# Side chain by side chain: a minibinder against 2-dehydropantoate 2-reductase

The surface covered by this 72-residue minibinder was a broad one: an exposed strand of bacterial 2-dehydropantoate 2-reductase, the helices on either side of it, and neighboring helices and loops from farther along the chain. No structure or effect on binding was measured; all of them were predicted by a model.

Target sequence: MPRLAAVAARFERAGLQVECSDAIQRDIWFKLWGNMTMNPVSVLTGATCDRILDDPQVSAFCLAVMDEAKAIGARIGCPIAQSGEARCAVTRQLGVFKTSMLQDAEAGRGPLEIDALVASVREIGQHVGVPTPRIDALLGLVRLHAQTRGLY

Starting binder sequence: MSRLFFVLIEFKDESDPDVIGIAYLEGDYVYVYYDDGEFKRRIHKSEIKKVVVSDPDDPREPLLLLYDELRR

Computed backbone of the complex, before any changes:
């Protein structure tokens, strides 16, 4: 669209890196696919991303959650070509890294973004008929964790 | 009056969560709003790593609205 190109040019003239998208929901889903797993798991465990991804049982759970979110994305026009393993490898390169949700929890900054990152994915999955048993478990655990701490 | 557009804003600090919304650029700041026009946030351009822009008339925007409503 000529209007979108004109808007992008304004951002570029301001010195910002700009990308035009004809389907911004794909970009959002791709980021949500990675973030909706690591943030709540980090809150539940108190762990940095390296510790989460190096634990064989916790990392396997993260991959299973990401598989459910990827299946949902495929149903709503947000396909993801990257494997969960490849995405986690990129995250692992951050090393000793605290997620934004863990930082909020440690600072007592509630409510945590549990509904936006986890409940929204579960709800979309219900609408499109994708089973989400691992996302269900993650949501219940992190929501109750936050509730008992006044962070929900 | 500046034109509003959908944005996804990535921050230079990797620990800062992305911001989505309807936005415009004025001076050194991006002003971000919820879909109903409620003000969400003002972001100085120096904080921004990348902006993804989209036409708000895209028919697939309902998924963005659902996501944004849950974050309110």
């Amino acid at each position: 669209m000529p209007r979108l190109a004109a808007v992008a040019a304004r951002f570029e003239r301001a010195g910002l890196q700009v990308e035009c998208s004809d389907a911004i929901q794909r970009d959002i889903w791709f980021k949500l696919w990675g973030n909706m797993t690591m943030n709540p798991v980090s809150v539940l465990t108190g762990a940095t991303c390296d510790r989460i991804l190096d634990d064989p049982q916790v990392s396997a759970f993260c991959l299973a959650v990401m598989d459910e979110a990827k299946a949902i994305g495929a149903r709503i026009g947000c396909p993801i070509a990257q494997s969960g393993e490849a995405r986690c490898a990129v995250t692992r390169q951050l090393g000793v890294f605290k997620t934004s949700m863990l930082q909020d929890a440690e600072a007592g900054r509630g409510p945590l973004e549990i509904d936006a990152l986890v409940a929204s994915v579960r709800e979309i999955g219900q609408h499109v008929g994708v089973p989400t048993p691992r996302i269900d478990a993650l949501l219940g655990l992190v929501r109750l964790h936050a509730q008992t701490r006044g962070l929900y | 009056m500046s034109r509003l557009f959908f944005v996804l804003i990535e921050f230079k600090d990797e620990s800062d969560p992305d911001v989505i919304g309807i936005a415009y650029l004025e001076g050194d700041y991006v002003y971000v709003y919820y879909d109903d026009g409620e003000f969400k946030r003002r972001i100085h351009k120096s904080e921004i790593k990348k902006v993804v822009v989209s036409d708000p008339d895209d028919p697939r925007e309902p998924l963005l609205l659902l996501y944004d409503e849950l974050r309110r």

The binder's fifth strand paired with the target's backbone at Q17, E19 and S21, while its helix lay across target residues including I28, L32 and I124. Each mutant was made from the working design, meaning the best one so far, and compared with it.

## D57M/D58L

The loop mutations D57M/D58L left predicted binding about the same, so the starting design stayed. Binder D57 had formed a salt bridge with target R3, whereas methionine found no steady partner. Leucine at 58 settled against target D22, which the aspartate had only grazed. The loss and gain may have canceled, or neither may have mattered much.

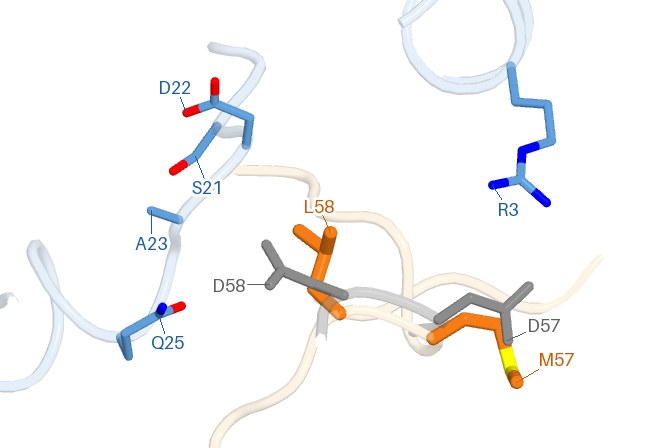
D57M and D58L near target R3, D22 and Q25, with old side chains in gray, new ones in orange and target residues in blue. These views use one predicted model apiece and draw its polar contacts as dashes; only those that persist from model to model count as bonds in the text.

## L25K/E61R

L25K/E61R was predicted to impair binding. In the binder's second strand, L25 had rested on target F11 and made a backbone hydrogen bond to target R10, while loop residue E61 had hardly reached the target. The mutant could not be placed with confidence. A charge beside the phenylalanine was a plausible cause, though the two mutations were not separated.

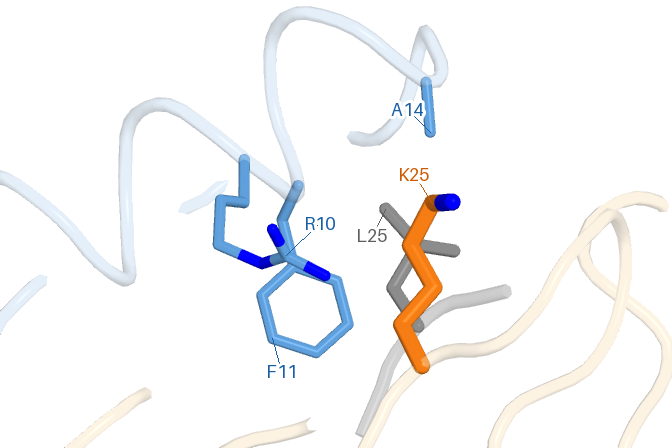
L25K beside target R10, F11 and A14.

## V30E

Predicted binding was weaker with V30E, in the third strand. The valine had also leaned on target F11, and a carboxylate is costly to shield from water against such a nonpolar side chain. That explanation remained an inference, since the mutant had no reliable bound structure.

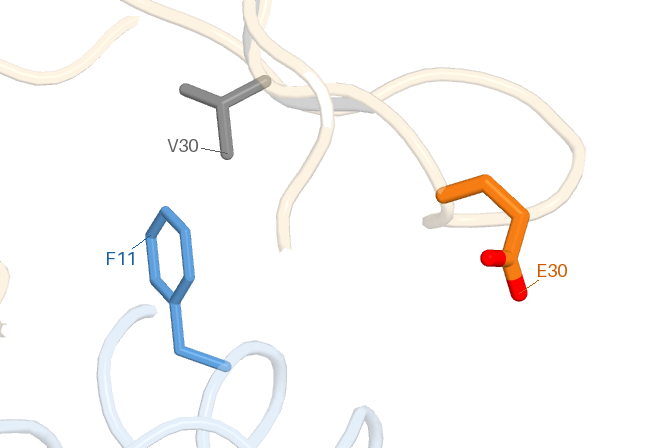
V30E near target F11, with the mutant laid onto the earlier design's pose.

## S54A/L66V

The double mutant S54A/L66V had weaker predicted binding. In the fifth strand, S54 had touched target I24 and hydrogen-bonded to the backbone of target S21. In the helix, L66 had met target I124. The mutations removed a hydroxyl and shortened a hydrophobic side chain. Either could have been responsible, and the mutant's position on the target was too uncertain to tell.

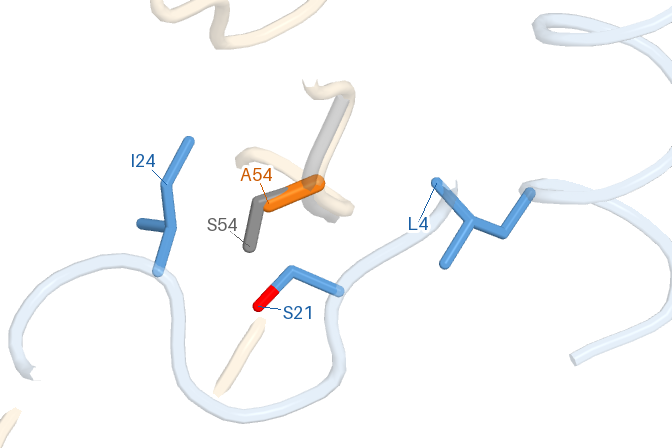
S54A among target L4, S21 and I24.

## D18Q

D18Q, a loop mutation, was predicted to impair binding. The aspartate had only brushed target K31 and the mutant gave no trustworthy pose, so the contacts explained little. A negative charge near that lysine may have been useful, since electrostatic attraction does not need close packing.

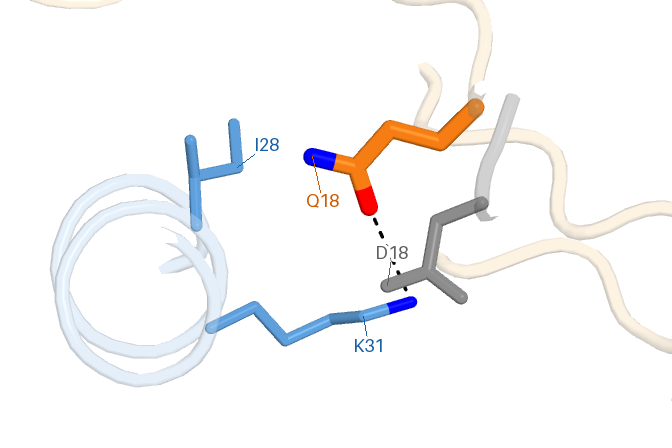
D18Q near target I28 and K31.

## R3D/V53I

R3D/V53I was predicted to improve binding and became the working design. The binder's loop residue R3 had sat close to the target's own R3, and aspartate removed that pairing of like charges while barely reaching target R10.

In the fifth strand, isoleucine at 53 kept the backbone hydrogen bonds to target E19 and S21 and the packing against L4, V18 and C20. It gave up target F11 but reached V7 and A8. Less repulsion, a better-filled hydrophobic pocket, or both could account for the gain.

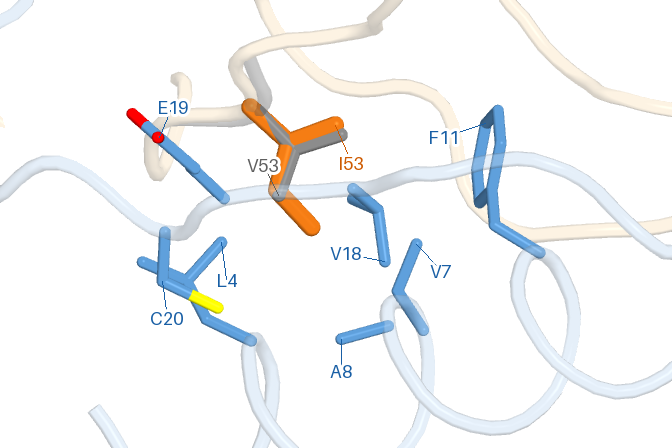
V53I among target L4, V7, A8, F11, V18 and C20.

## L8I/D58S

L8I/D58S made no clear difference to predicted binding and was not kept. In the first strand, isoleucine retained the leucine's contacts with target I24, D27 and K31 and added I28. Serine at 58 lost a glancing contact with target D22, and binder S54 lost its hydrogen bond to target S21. These small exchanges apparently came out even.

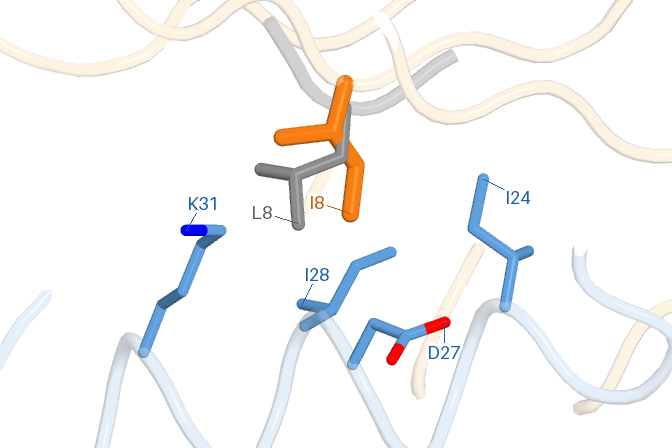
L8I against target I24, D27, I28 and K31.

## L66N

With L66N in the helix, predicted binding was weaker. Leucine had lain against target I124, but the polar asparagine made no lasting contact. Binder L64 picked up target Q25 and W29, while binder F6, S54 and L70 each lost an interaction. This suggested that the position favored a hydrophobic side chain with leucine's reach, which also fitted the earlier mutant containing L66V.

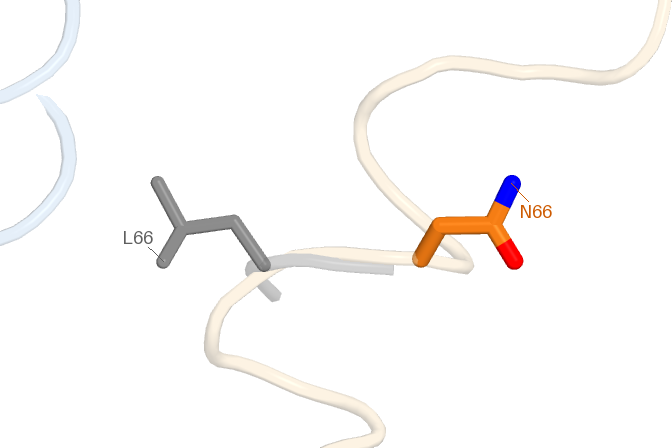
L66N with the old binder laid onto the new pose and no target residue close enough to be drawn.

## F6R/E61N

Predicted binding was stronger with F6R/E61N, and both mutations were carried forward. In the first strand, arginine lay against target I24 as phenylalanine had, while asparagine at 61 lost the glutamate's contact with target Q25. Elsewhere, binder E14 gained target F97, and binder K45 and S54 lost hydrogen bonds to the target's backbone.

These contacts did not readily explain the improvement. They did illustrate how arginine, with its long carbon stem, can sit on a hydrophobic residue despite its charged tip.

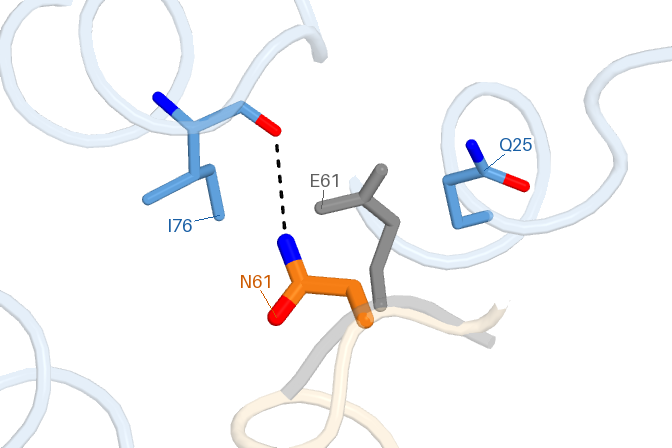
E61N near target Q25 and I76.

## S54R/L63E

S54R/L63E was predicted to impair binding severely. Binder S54 had been tucked against target I24, and helix residue L63 against target I124. No dependable pose emerged for the mutant. Arginine may have been too bulky beside the paired strands, and glutamate too polar for the isoleucine, but their shares of the damage were unknown.

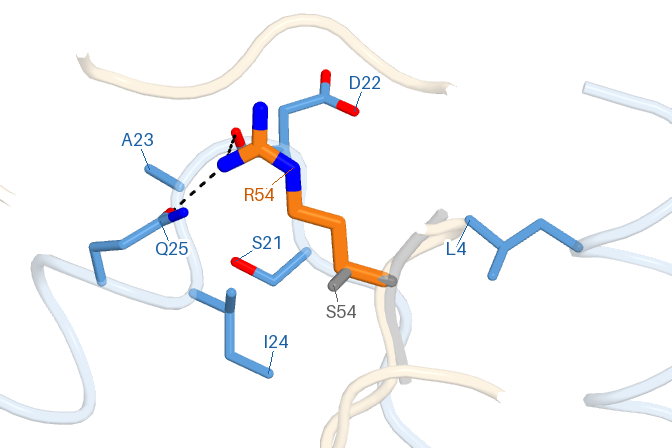
S54R near target L4, S21, D22 and I24.

## R60L

The loop mutation R60L was predicted to improve binding, and it joined the working design. Arginine had held no steady contact at this stage, whereas leucine rested on target Q25. Its neighbor N61 gained a backbone hydrogen bond to that glutamine and a contact with target I76, and binder L66 reached target E123. Leucine probably helped seat the loop, so the benefit may have extended beyond its own side chain.

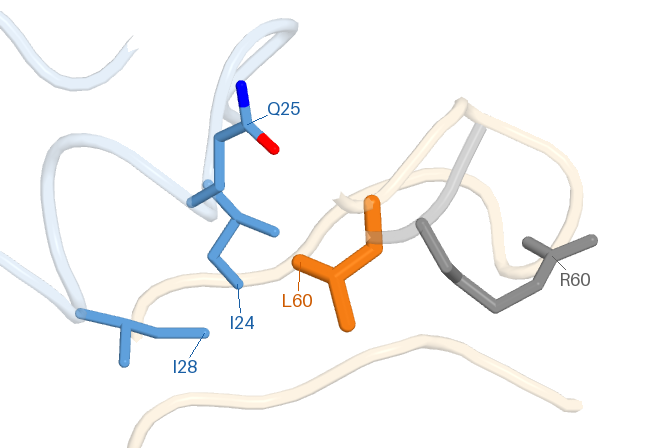
R60L beside target I24, Q25 and I28.

## I53T/L64M

Predicted binding weakened with I53T/L64M. Threonine preserved the strand's backbone hydrogen bonds but lost target V7, A8 and V18, and binder F5 and V30 both came away from target F11. In the helix, methionine kept the leucine's partners and added target I28. The smaller, more polar residue in the pocket was the likelier cause, although it was not tested alone.

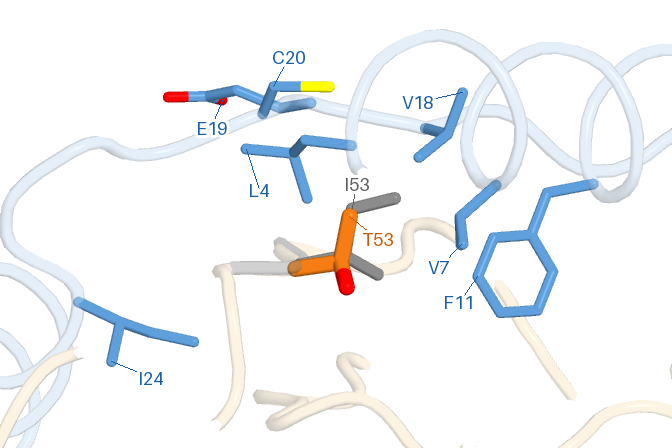
I53T among target L4, V7, F11, V18 and C20.

## S54W

S54W made predicted binding far weaker. Tryptophan kept the contact with target I24 and added S21, but the binder shifted. Its R6 and L8 both left target I24, and L8 also left target D27. New contacts from binder K45, L63 and L64 did not compensate. The large ring seemed to fit only by displacing the first strand.

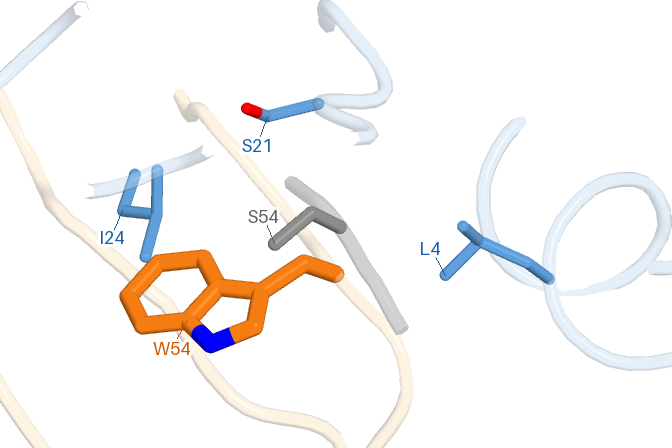
S54W beside target L4, S21 and I24.

## R6H/E26D

R6H/E26D was predicted to impair binding. Histidine barely reached target I24, where arginine had rested, and aspartate in the second strand lost the glutamate's faint contact with target R10. Binder L66 also lost target S120, while binder K45 regained a hydrogen bond. Both new side chains were shorter, so lost reach at either site was a reasonable explanation.

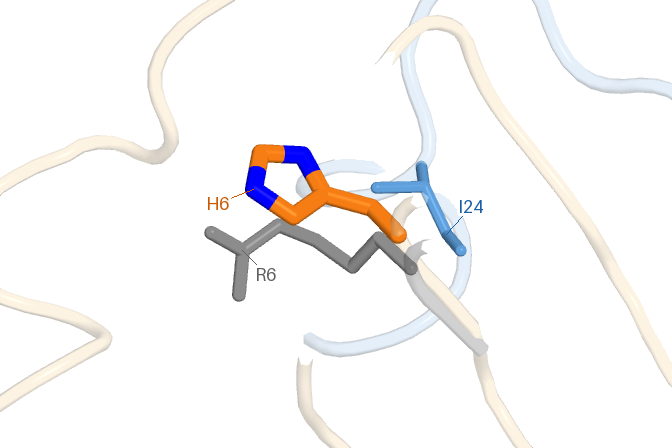
R6H next to target I24.

## L63W

Predicted binding was stronger with L63W, which was kept. Leucine at this helix position had touched target I124 and H127, and tryptophan covered both plus E123. Binder L64 gained target I28 and binder Y67 gained target L117, although binder N61 and L66 gave up some packing. The broad ring probably suited this helical surface because it had room to spread across it.

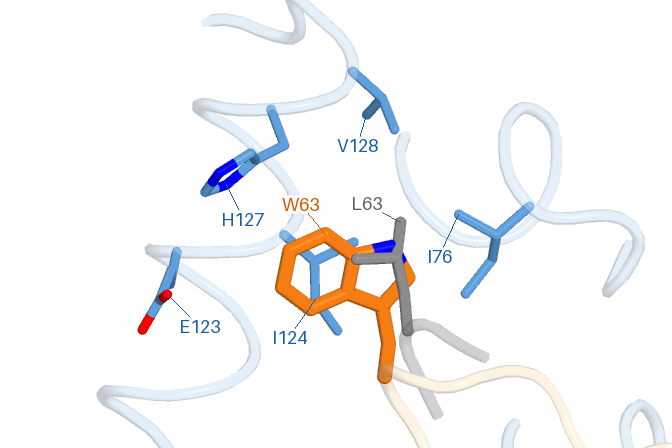
L63W near target I76, E123, I124, H127 and V128.

## S54T/Y67F

With S54T/Y67F, predicted binding was far weaker. Threonine stayed on target I24 and hydrogen-bonded to the backbone of target S21. Phenylalanine in the helix kept the tyrosine's contacts with target L32, A116 and L117, and binder P59 and W63 even gained interactions. The contacts therefore did not explain the drop. Either threonine's extra methyl group or the missing tyrosine hydroxyl could have mattered.

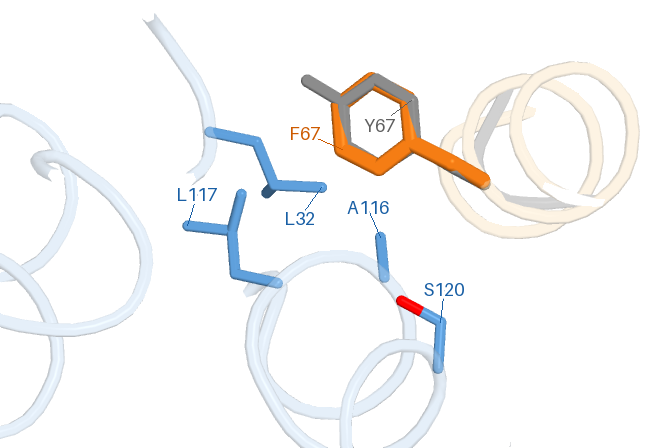
Y67F among target L32, A116, L117 and S120.

## The resulting design

The best design carried R3D/F6R/V53I/R60L/E61N/L63W. Its predicted binding was far stronger than that of the starting design, and its interface was modeled with confidence.

Final binder sequence: MSDLFRVLIEFKDESDPDVIGIAYLEGDYVYVYYDDGEFKRRIHKSEIKKVVISDPDDPLNPWLLLYDELRR

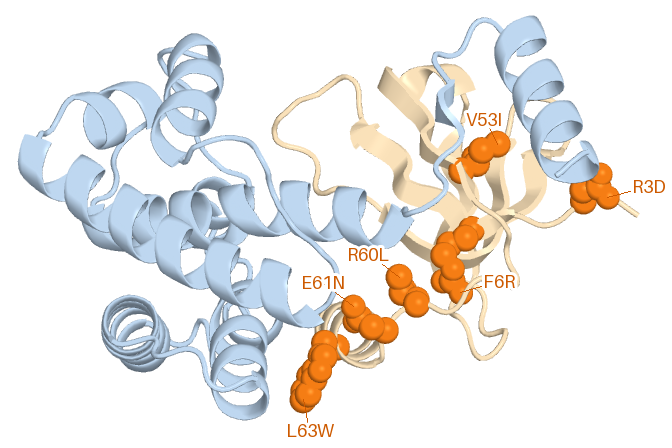
The whole final complex, with the target in pale blue, the binder in pale orange and the side chains that differ from the start as orange spheres.

## What this target wanted from a binder

The predictions favored a binder strand paired with target Q17, E19 and S21 through positions 51 and 53, with hydrophobic side chains around it. Isoleucine at 53 filled the pocket by target L4, V7, A8 and V18, while binder F5, L25 and V30 covered target F11. Mutants that brought charge to 25 or 30, or polarity to 53, had weaker predicted binding.

Across the rest of the site, the predictions favored leucine at 60 against target Q25, tryptophan at 63 over target E123, I124 and H127, and leucine over asparagine at 66. Aspartate was preferred at 18, where it ultimately formed a salt bridge with target K31. Support for binder D3, R6, I53, N61 and Y67 came only from paired mutations.

The position to leave alone was binder S54, beside target I24. Every mutant that replaced it had weaker predicted binding, although only tryptophan was tested by itself. Since the same residue helped at 63, the predictions favored adding bulk on the helix while keeping a small serine at the end of the paired strand.